Side-chain swaps in a minibinder designed against a lipoate–protein ligase

The target was a lipoate–protein ligase from Methanosarcinales, or possibly one domain of it. The site comprised several strands, their neighboring loops and one face of a helix. The binder, 81 residues long, approached it mainly with its first strand and second helix.

Target sequence: MSRRIGLYKSRGGLIRCEVTLDRDRIRDIILSGDFFLYPEDALIHVTDALYGLSIRSREALVRAIENVYAEYGIISPGCEPADFVSAIRDAIKEENEGVTGEWMSGV

Starting binder: GPEVVRLPIILITQPDENGRKVLKVRVRLVYSDGRSREVLDGRFKSAEEALREVENNPELSPEQKEKVKRVIREHAEEILQ

Predicted starting complex, target first:
């Protein structure tokens, strides 16, 4: 079981992602950085929504975060749901480049 | 009884009203029955302060403390430098 680290520089700050996979599903994920996000406690709902999801579909990952944004009224200047997914994909890119998968089709 | 199955960690650095960097740390325990509770919600002026608070937290097991401290150290190396 290995941790994967991804970084993505959004317009609103650096997003750091630590992800652990069980096959193609997110087993654990930590999102951190120096971006702004309100309400302050809402980021945990984003990580909760990603737990157990397949990494094969970029669109599905983005949509899960968008749903959380809508549900909790999240505002994150310069930082969008797709930016968090970019950090996740950065964390797993070597694994996915060696496997034929749908995550490349979402680009 | 129910056991801890997840340890969600939220770690964000932002400037305060004086422009000084503040490290915001939130940690929850999620149990096998689906309940969760927050065991740390703190704002710290340094990684060292945050590490001390985690080490002294009676709500965390030694293993949980080590995971949270590792995340804080890695954040400091990548974000606070």
């Amino acid at each position: 079981m290995s941790r994967r680290i991804g970084l993505y520089k959004s317009r609103g700050g650096l997003i750091r992602c630590e992800v652990t996979l069980d096959r193609d599903r997110i087993r654990d994920i930590i999102l951190s950085g120096d971006f702004f996000l309100y309400p302050e406690d809402a980021l945990i709902h984003v990580t909760d929504a990603l737990y157990g999801l397949s990494i094969r579909s970029r669109e599905a990952l983005v949509r899960a975060i968008e749903n959380v944004y809508a549900e909790y009224g999240i505002i994150s200047p310069g930082c969008e749901p797709a930016d968090f997914v970019s950090a996740i994909r950065d964390a797993i890119k070597e694994e996915n480049e060696g496997v034929t998968g749908e995550w490349m089709s979402g680009v | 009884g129910p056991e801890v199955v997840r340890l969600p960690i939220i770690l964000i650095t932002q400037p305060d009203e004086n422009g000084r960097k503040v490290l915001k740390v939130r940690v929850r325990l999620v149990y096998s029955d689906g309940r969760s509770r927050e065991v740390l919600d703190g704002r710290f002026k340094s990684a060292e302060e945050a590490l001390r608070e985690v080490e002294n937290n009676p709500e965390l097991s030694p293993e949980q403390k080590e995971k949270v401290k590792r995340v804080i150290r890695e954040h400091a190396e990548e974000i606070l430098q």

All structures, and all verdicts on whether binding rose, fell or held, were computed rather than measured. Each mutant was built on the running best and compared with it.

For the mutant carrying R28Y, E74W and H75R, predicted association was strongly disfavored relative to the starting design. Tyr28 still rested on target Ile44, but on the second helix Trp74 gave up salt bridges to target Arg3 and Arg16. Arg75 also brought positive charge near that same Arg16, suggesting an electrostatic penalty.

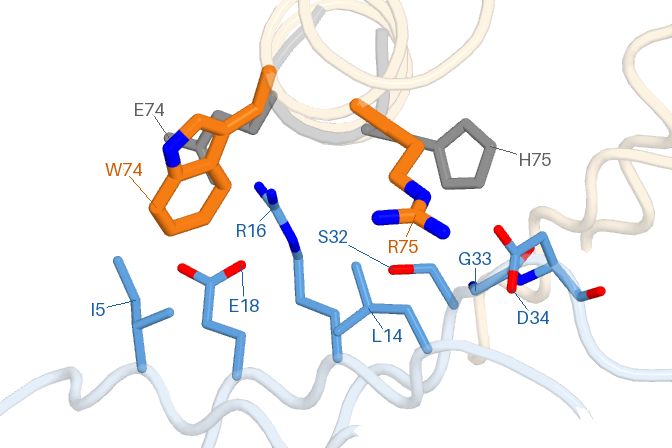
E74W and H75R near target Ile5, Arg16 and Glu18, with old side chains in gray, new ones in orange and target residues in blue. Here and below, any dashes link polar atoms that lie close in one sampled model; the text goes by what most predictions agree on, which may be fewer bonds.

The model suggested that R6E with Q14K left affinity far lower. No reliable pose emerged. The binder's loop residue Arg6 had paired with target Asp48 and lain against Tyr51, while Gln14 had hydrogen-bonded to the backbone of target Phe35. Reversing the charge opposite Asp48 was a plausible cause.

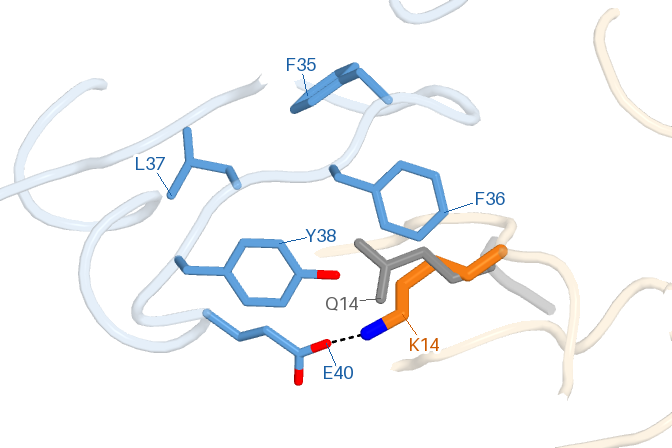
Q14K beside target Phe35, Phe36 and Glu40.

In a word, the prediction for R26K with I79L was neutral. On the second strand, Lys26 only grazed target Glu40 and Asp41, where arginine had rested on Asp41. Helical Leu79 kept target Leu14 and Asp34 but lost Gly33. These conservative swaps apparently preserved enough charge and bulk.

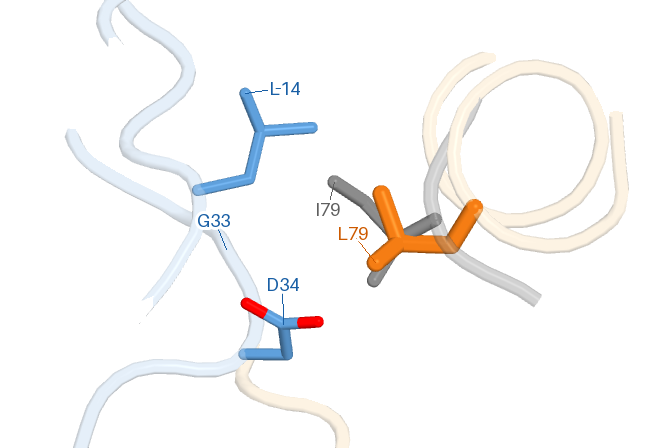
I79L beside target Leu14, Gly33 and Asp34.

K21P and D41N in the binder left predicted binding about as it was. Neither position, on the second and third strands respectively, held a lasting target contact before or after.

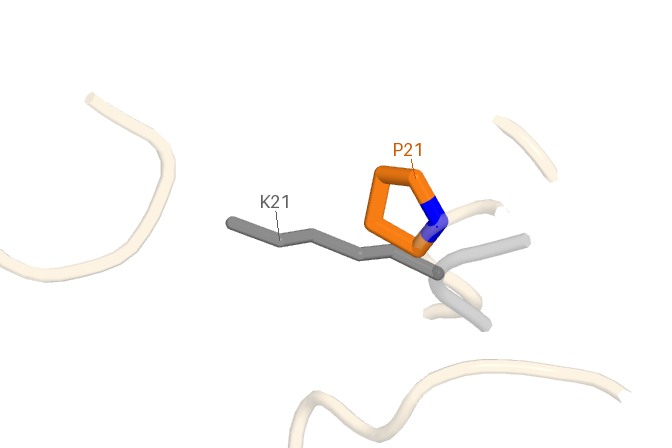
K21P, with no target residue near enough to be drawn.

With R6A, I12R and K67V, computed association was heavily disfavored. The binder had no dependable pose. The swaps removed the side chains that had paired with target Asp48 and Asp28, and put a charge where Ile12 had met the hydrophobic target residues Phe35 and Leu43. Any of these could have been costly.

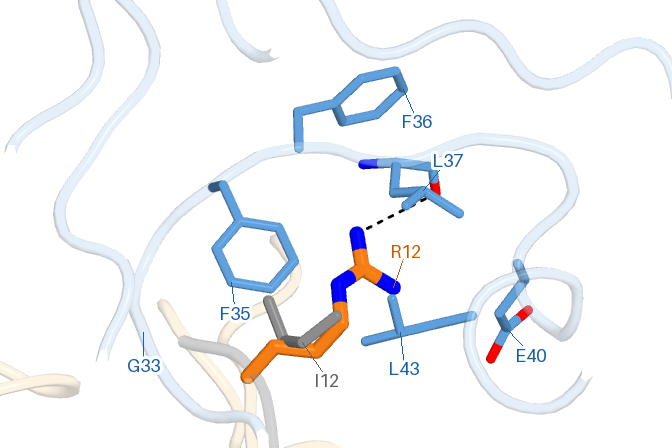
I12R near target Phe35, Glu40 and Leu43.

Modelled affinity after I9V and E78R was much lower. Val9, on the first strand, retained contact with target Ile30. Helical Glu78 had formed a salt bridge with target Arg16, whereas Arg78 merely brushed it, making the charge reversal the likelier culprit.

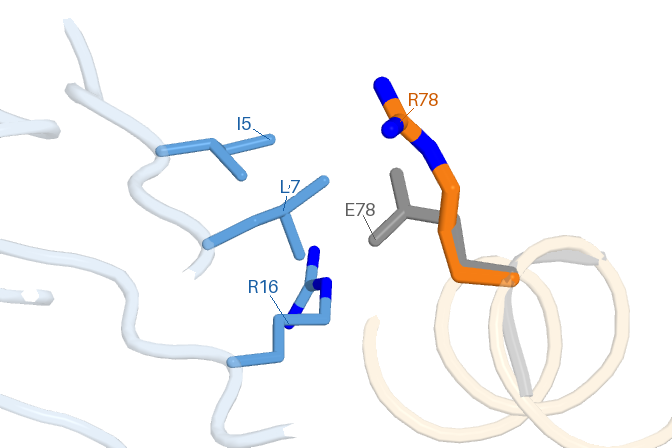
E78R near target Ile5, Leu7 and Arg16.

The computed verdict on K24P with R26L was worse. Both second-strand positions still touched their target partners, Glu40 and Asp41, but the salt bridge from Lys24 to Glu40 was gone. Binder Gln14 and Pro15 also lost their hold on target Phe35 and Phe36, respectively. Proline, lacking a backbone NH, may have disturbed the binder's sheet.

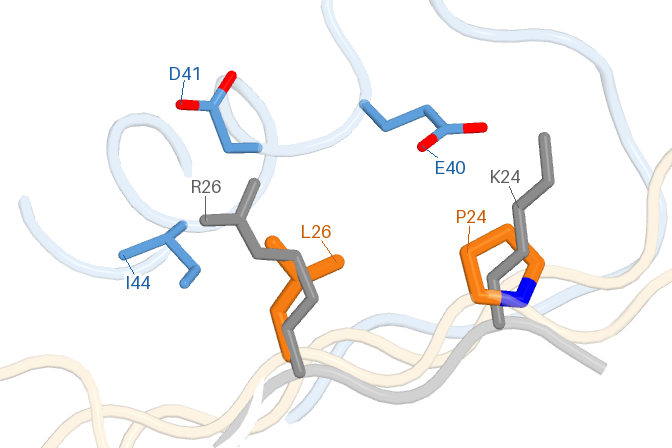
K24P and R26L opposite target Glu40, Asp41 and Ile44.

I10E and L11I on the first strand strengthened predicted binding, and this mutant became the running best. Glu10 lay against target Leu43 and Ile44, as isoleucine had, and added a hydrogen bond to the Ile44 backbone. Ile11 kept the main-chain bond to target Gly33, and binder Arg26 gained a bond to the backbone of target Glu40. The added polar contacts may have outweighed lost packing at binder Pro8 and Pro15.

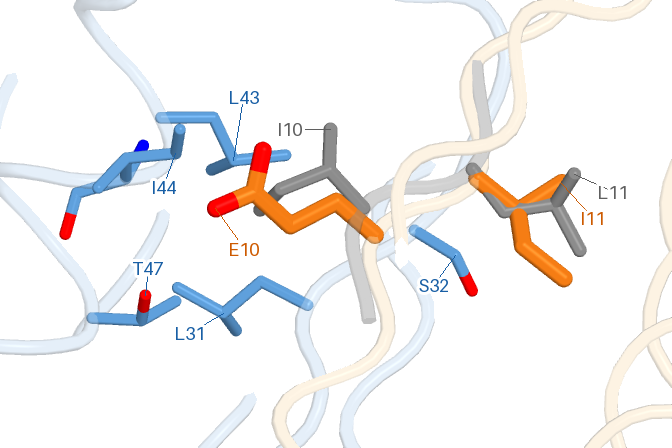
I10E and L11I near target Leu31, Ser32, Leu43 and Ile44.

For the mutant with E10L, T13I and R70N, modelled association was strongly disfavored. Its placement on the target was uncertain. Leucine could not reproduce the side-chain hydrogen bond of Glu10, nor asparagine the salt bridge from helical Arg70 to target Glu18. Thr13 had bonded to target Gly33 through its main chain, so the effect of that swap was less clear.

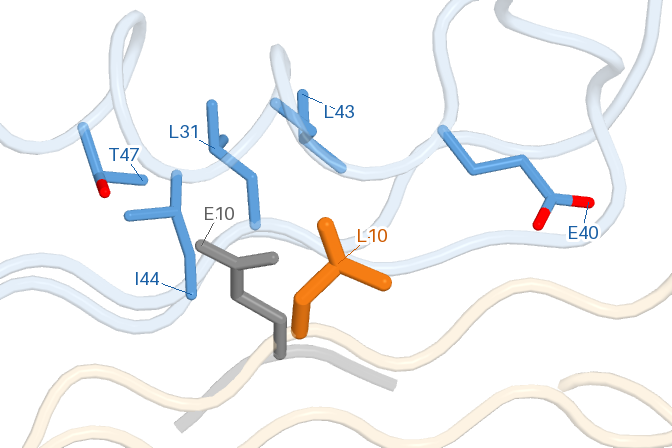
E10L near target Leu31, Leu43 and Ile44.

The model put affinity far lower after R6S, E10R and E74L. Again, no pose could be trusted. The swaps removed the partners of target Asp48, Arg3 and Arg16, and placed arginine close to the target's hydrophobic Leu43 and Ile44.

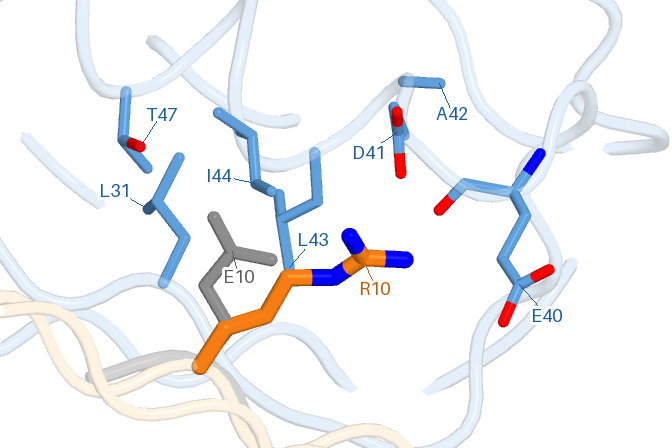
E10R, laid onto the running best's pose, near target Glu40, Leu43 and Ile44.

R26K with R70W was, by prediction, much worse. Lys26 paired with target Glu40, replacing arginine's links to the Glu40 backbone and target Asp41. Trp70 lay against target Arg3 and Glu18 without a salt bridge, and binder Lys67 switched from target Asp28 to Glu18. R26K had been tolerated earlier, which pointed toward R70W, although Arg26 had since gained contacts.

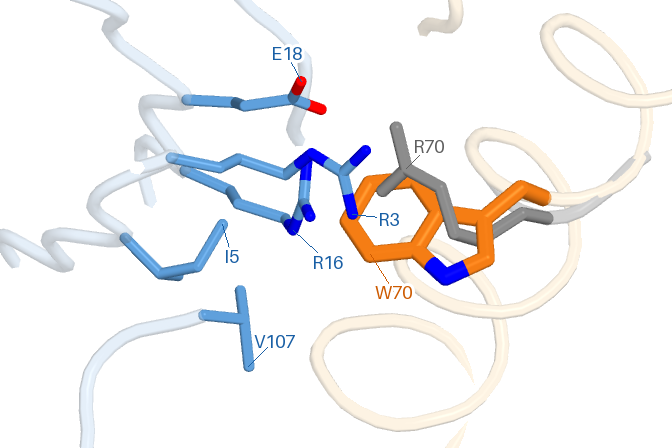
R70W near target Arg3, Arg16 and Glu18.

R28W and H75V strengthened computed binding and were carried forward. On the second strand, Trp28 stayed against target Ile44 but surrendered a salt bridge to Asp48. Val75 contacted target Arg16 and Ser32, where histidine had met Gly33, and binder Glu78 regained its salt bridge to Arg16. A broad ring over Ile44 and a compact residue at the helix contact may each have improved the fit.

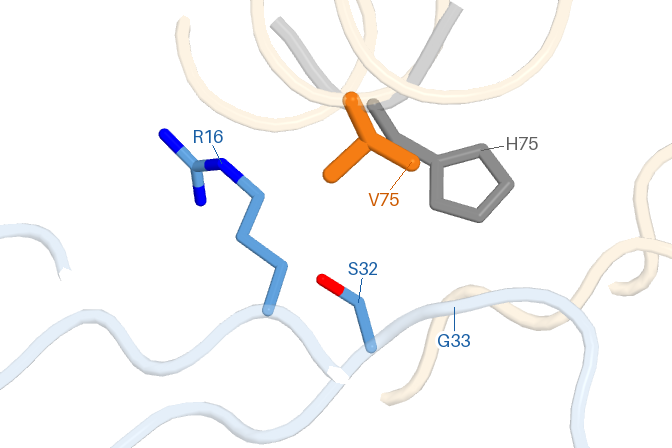
H75V beside target Arg16, Ser32 and Gly33.

With R6K and R70L, predicted association was disfavored relative to the running best. Lys6 kept target Tyr51 but lost the salt bridge to Asp48, so positive charge alone seemed insufficient there. Leu70 could not pair with target Glu18, and binder Lys67 again left target Asp28 to do so.

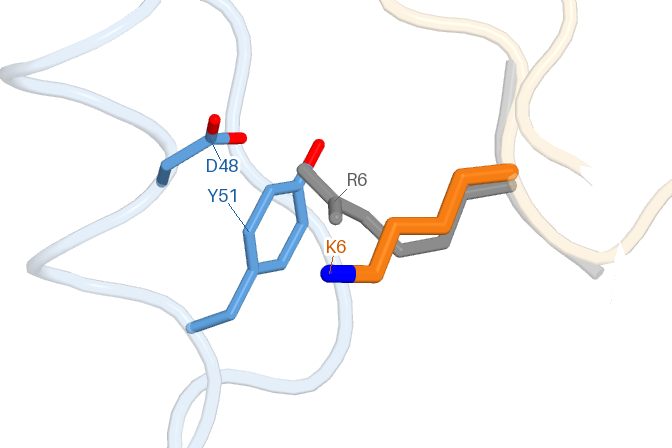
R6K beside target Asp48 and Tyr51.

The model suggested that K24F, D41E and V75L left affinity much lower. Phe24 lost the salt bridge to target Glu40, while binder Glu41 kept a like charge near that residue. Binder Arg26 lost its pairing with target Asp41. Leu75 retained valine's contacts and added target Gly33, so weaker charge pairing was the more visible explanation.

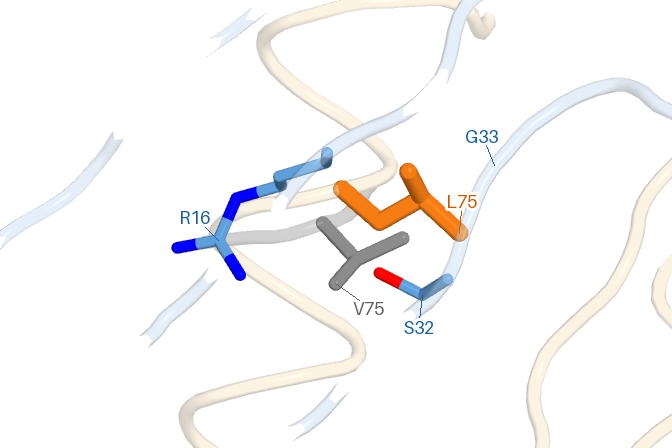
V75L beside target Arg16, Ser32 and Gly33.

The modelled effect of I11V with E74A was neutral. Val11 preserved the main-chain bond to target Gly33. Ala74 still touched target Arg16 but lost the salt bridges to it and to Arg3. Relief of repulsion from target Glu18, or new links from binder Thr13 and Lys21 to target Asp34, may have compensated.

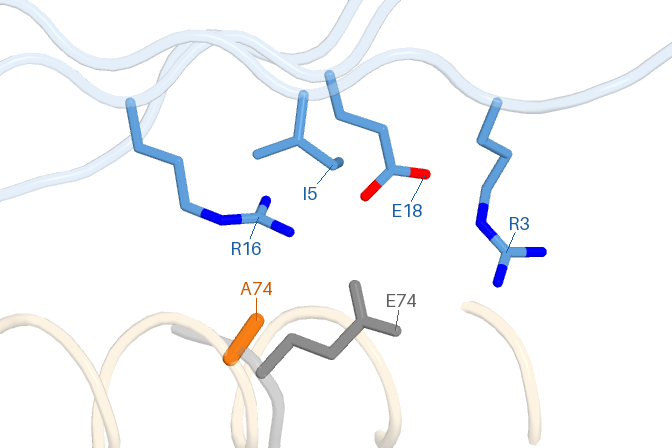
E74A near target Arg3, Arg16 and Glu18.

I11Q, D41R and R70N sharply weakened predicted binding. Gln11 kept the bond to target Gly33, and binder Arg41 turned a repulsion into a salt bridge with target Glu40. Asn70, however, lost steady contact with the target, and binder Val75 and Glu78 lost packing, suggesting a loosened helix contact.

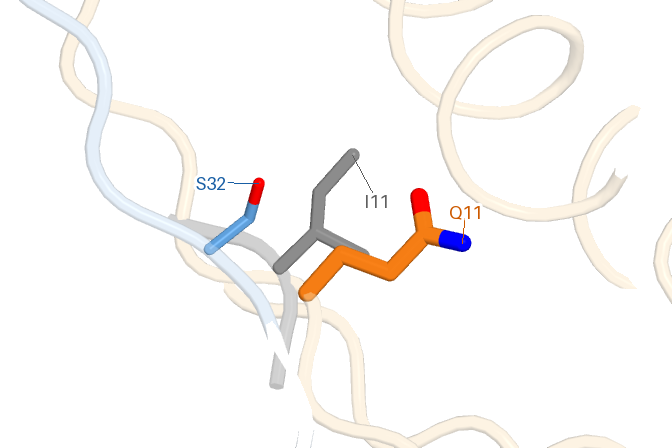
I11Q beside target Ser32.

For E74W with E78Y, computed association was disfavored. Trp74 lay against target Leu7, Leu14 and Arg16, while Tyr78 only skimmed target Ser105. Neither acid remained to pair with Arg16, and binder Val75 lost its contacts. Aromatic packing apparently could not replace these interactions.

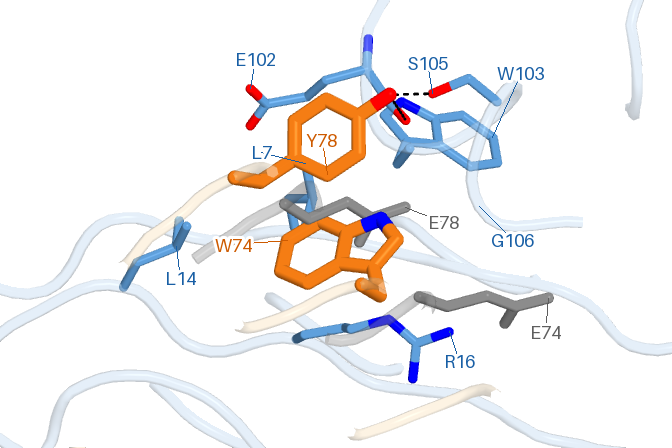
E74W and E78Y near target Leu7, Leu14, Arg16 and Ser105.

The model suggested that I12L, T13Y and E78D left affinity higher, and the mutant became the running best. Leu12 kept target Phe35 and Leu43 while trading Ser32 for Gly33. Tyr13 preserved the main-chain bond to Gly33, and Asp78 the salt bridge to target Arg16. Binder Gln14 regained its bond to the backbone of target Phe35 and, with Pro15, settled against Phe36. The end of the first strand thus seemed better seated, though no single swap could be credited.

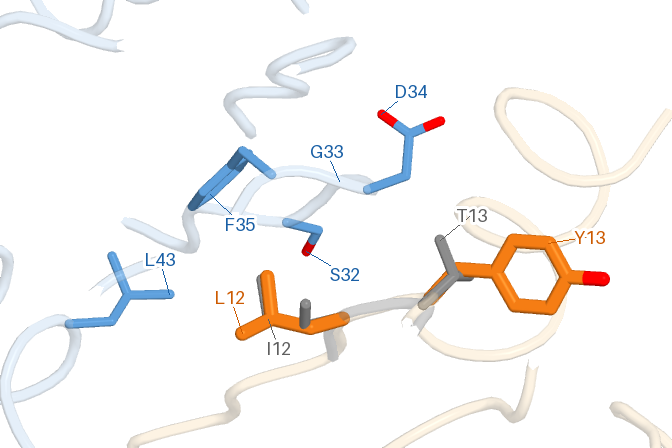
I12L and T13Y near target Gly33, Phe35 and Leu43.

This mutant was the best overall, combining I10E, L11I, I12L, T13Y, R28W, H75V and E78D. It was predicted to bind far better than the starting design, and its interface was modelled with confidence.

Final binder: GPEVVRLPIEILYQPDENGRKVLKVRVWLVYSDGRSREVLDGRFKSAEEALREVENNPELSPEQKEKVKRVIREVAEDILQ

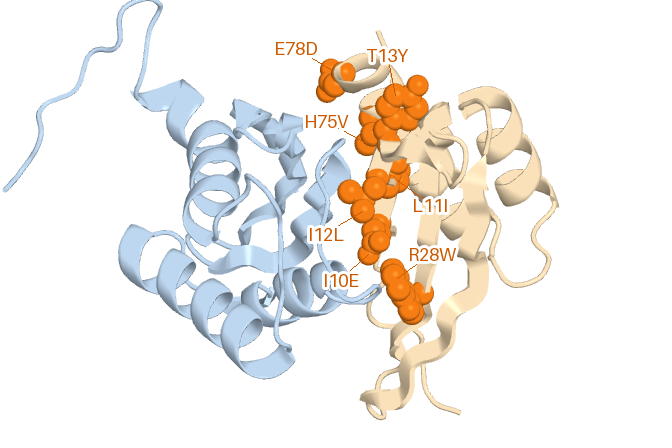
The final complex, with the target in pale blue, the binder in pale orange and side chains differing from the start as orange spheres.

Because swaps were tested in groups, preferences at single positions remained inferences. The predictions favored a binder strand bonded to target Gly33 through the main chain at positions 11 and 13, with Gln14 and Pro15 meeting target Phe35 and Phe36. They favored aliphatic residues at 9 and 71 against target Ile30 and at 12 against Phe35 and Leu43, along with glutamate at 10 near the target helix, tryptophan at 28 over Ile44 and valine at 75 beside Arg16 and Ser32.

Around this core, the predictions favored complementary charges: binder Arg6 for target Asp48, Lys67 for Asp28, Arg70 for Glu18, basic residues at 24 and 26 toward Glu40 and Asp41, and an acid at 78 for Arg16. Position 74 accepted glutamate or alanine. The changes to avoid, all found only in mutants predicted to bind worse, were replacement of Arg6, Lys24 or Arg70, arginine at 10, 12, 75 or 78, and tryptophan at 74.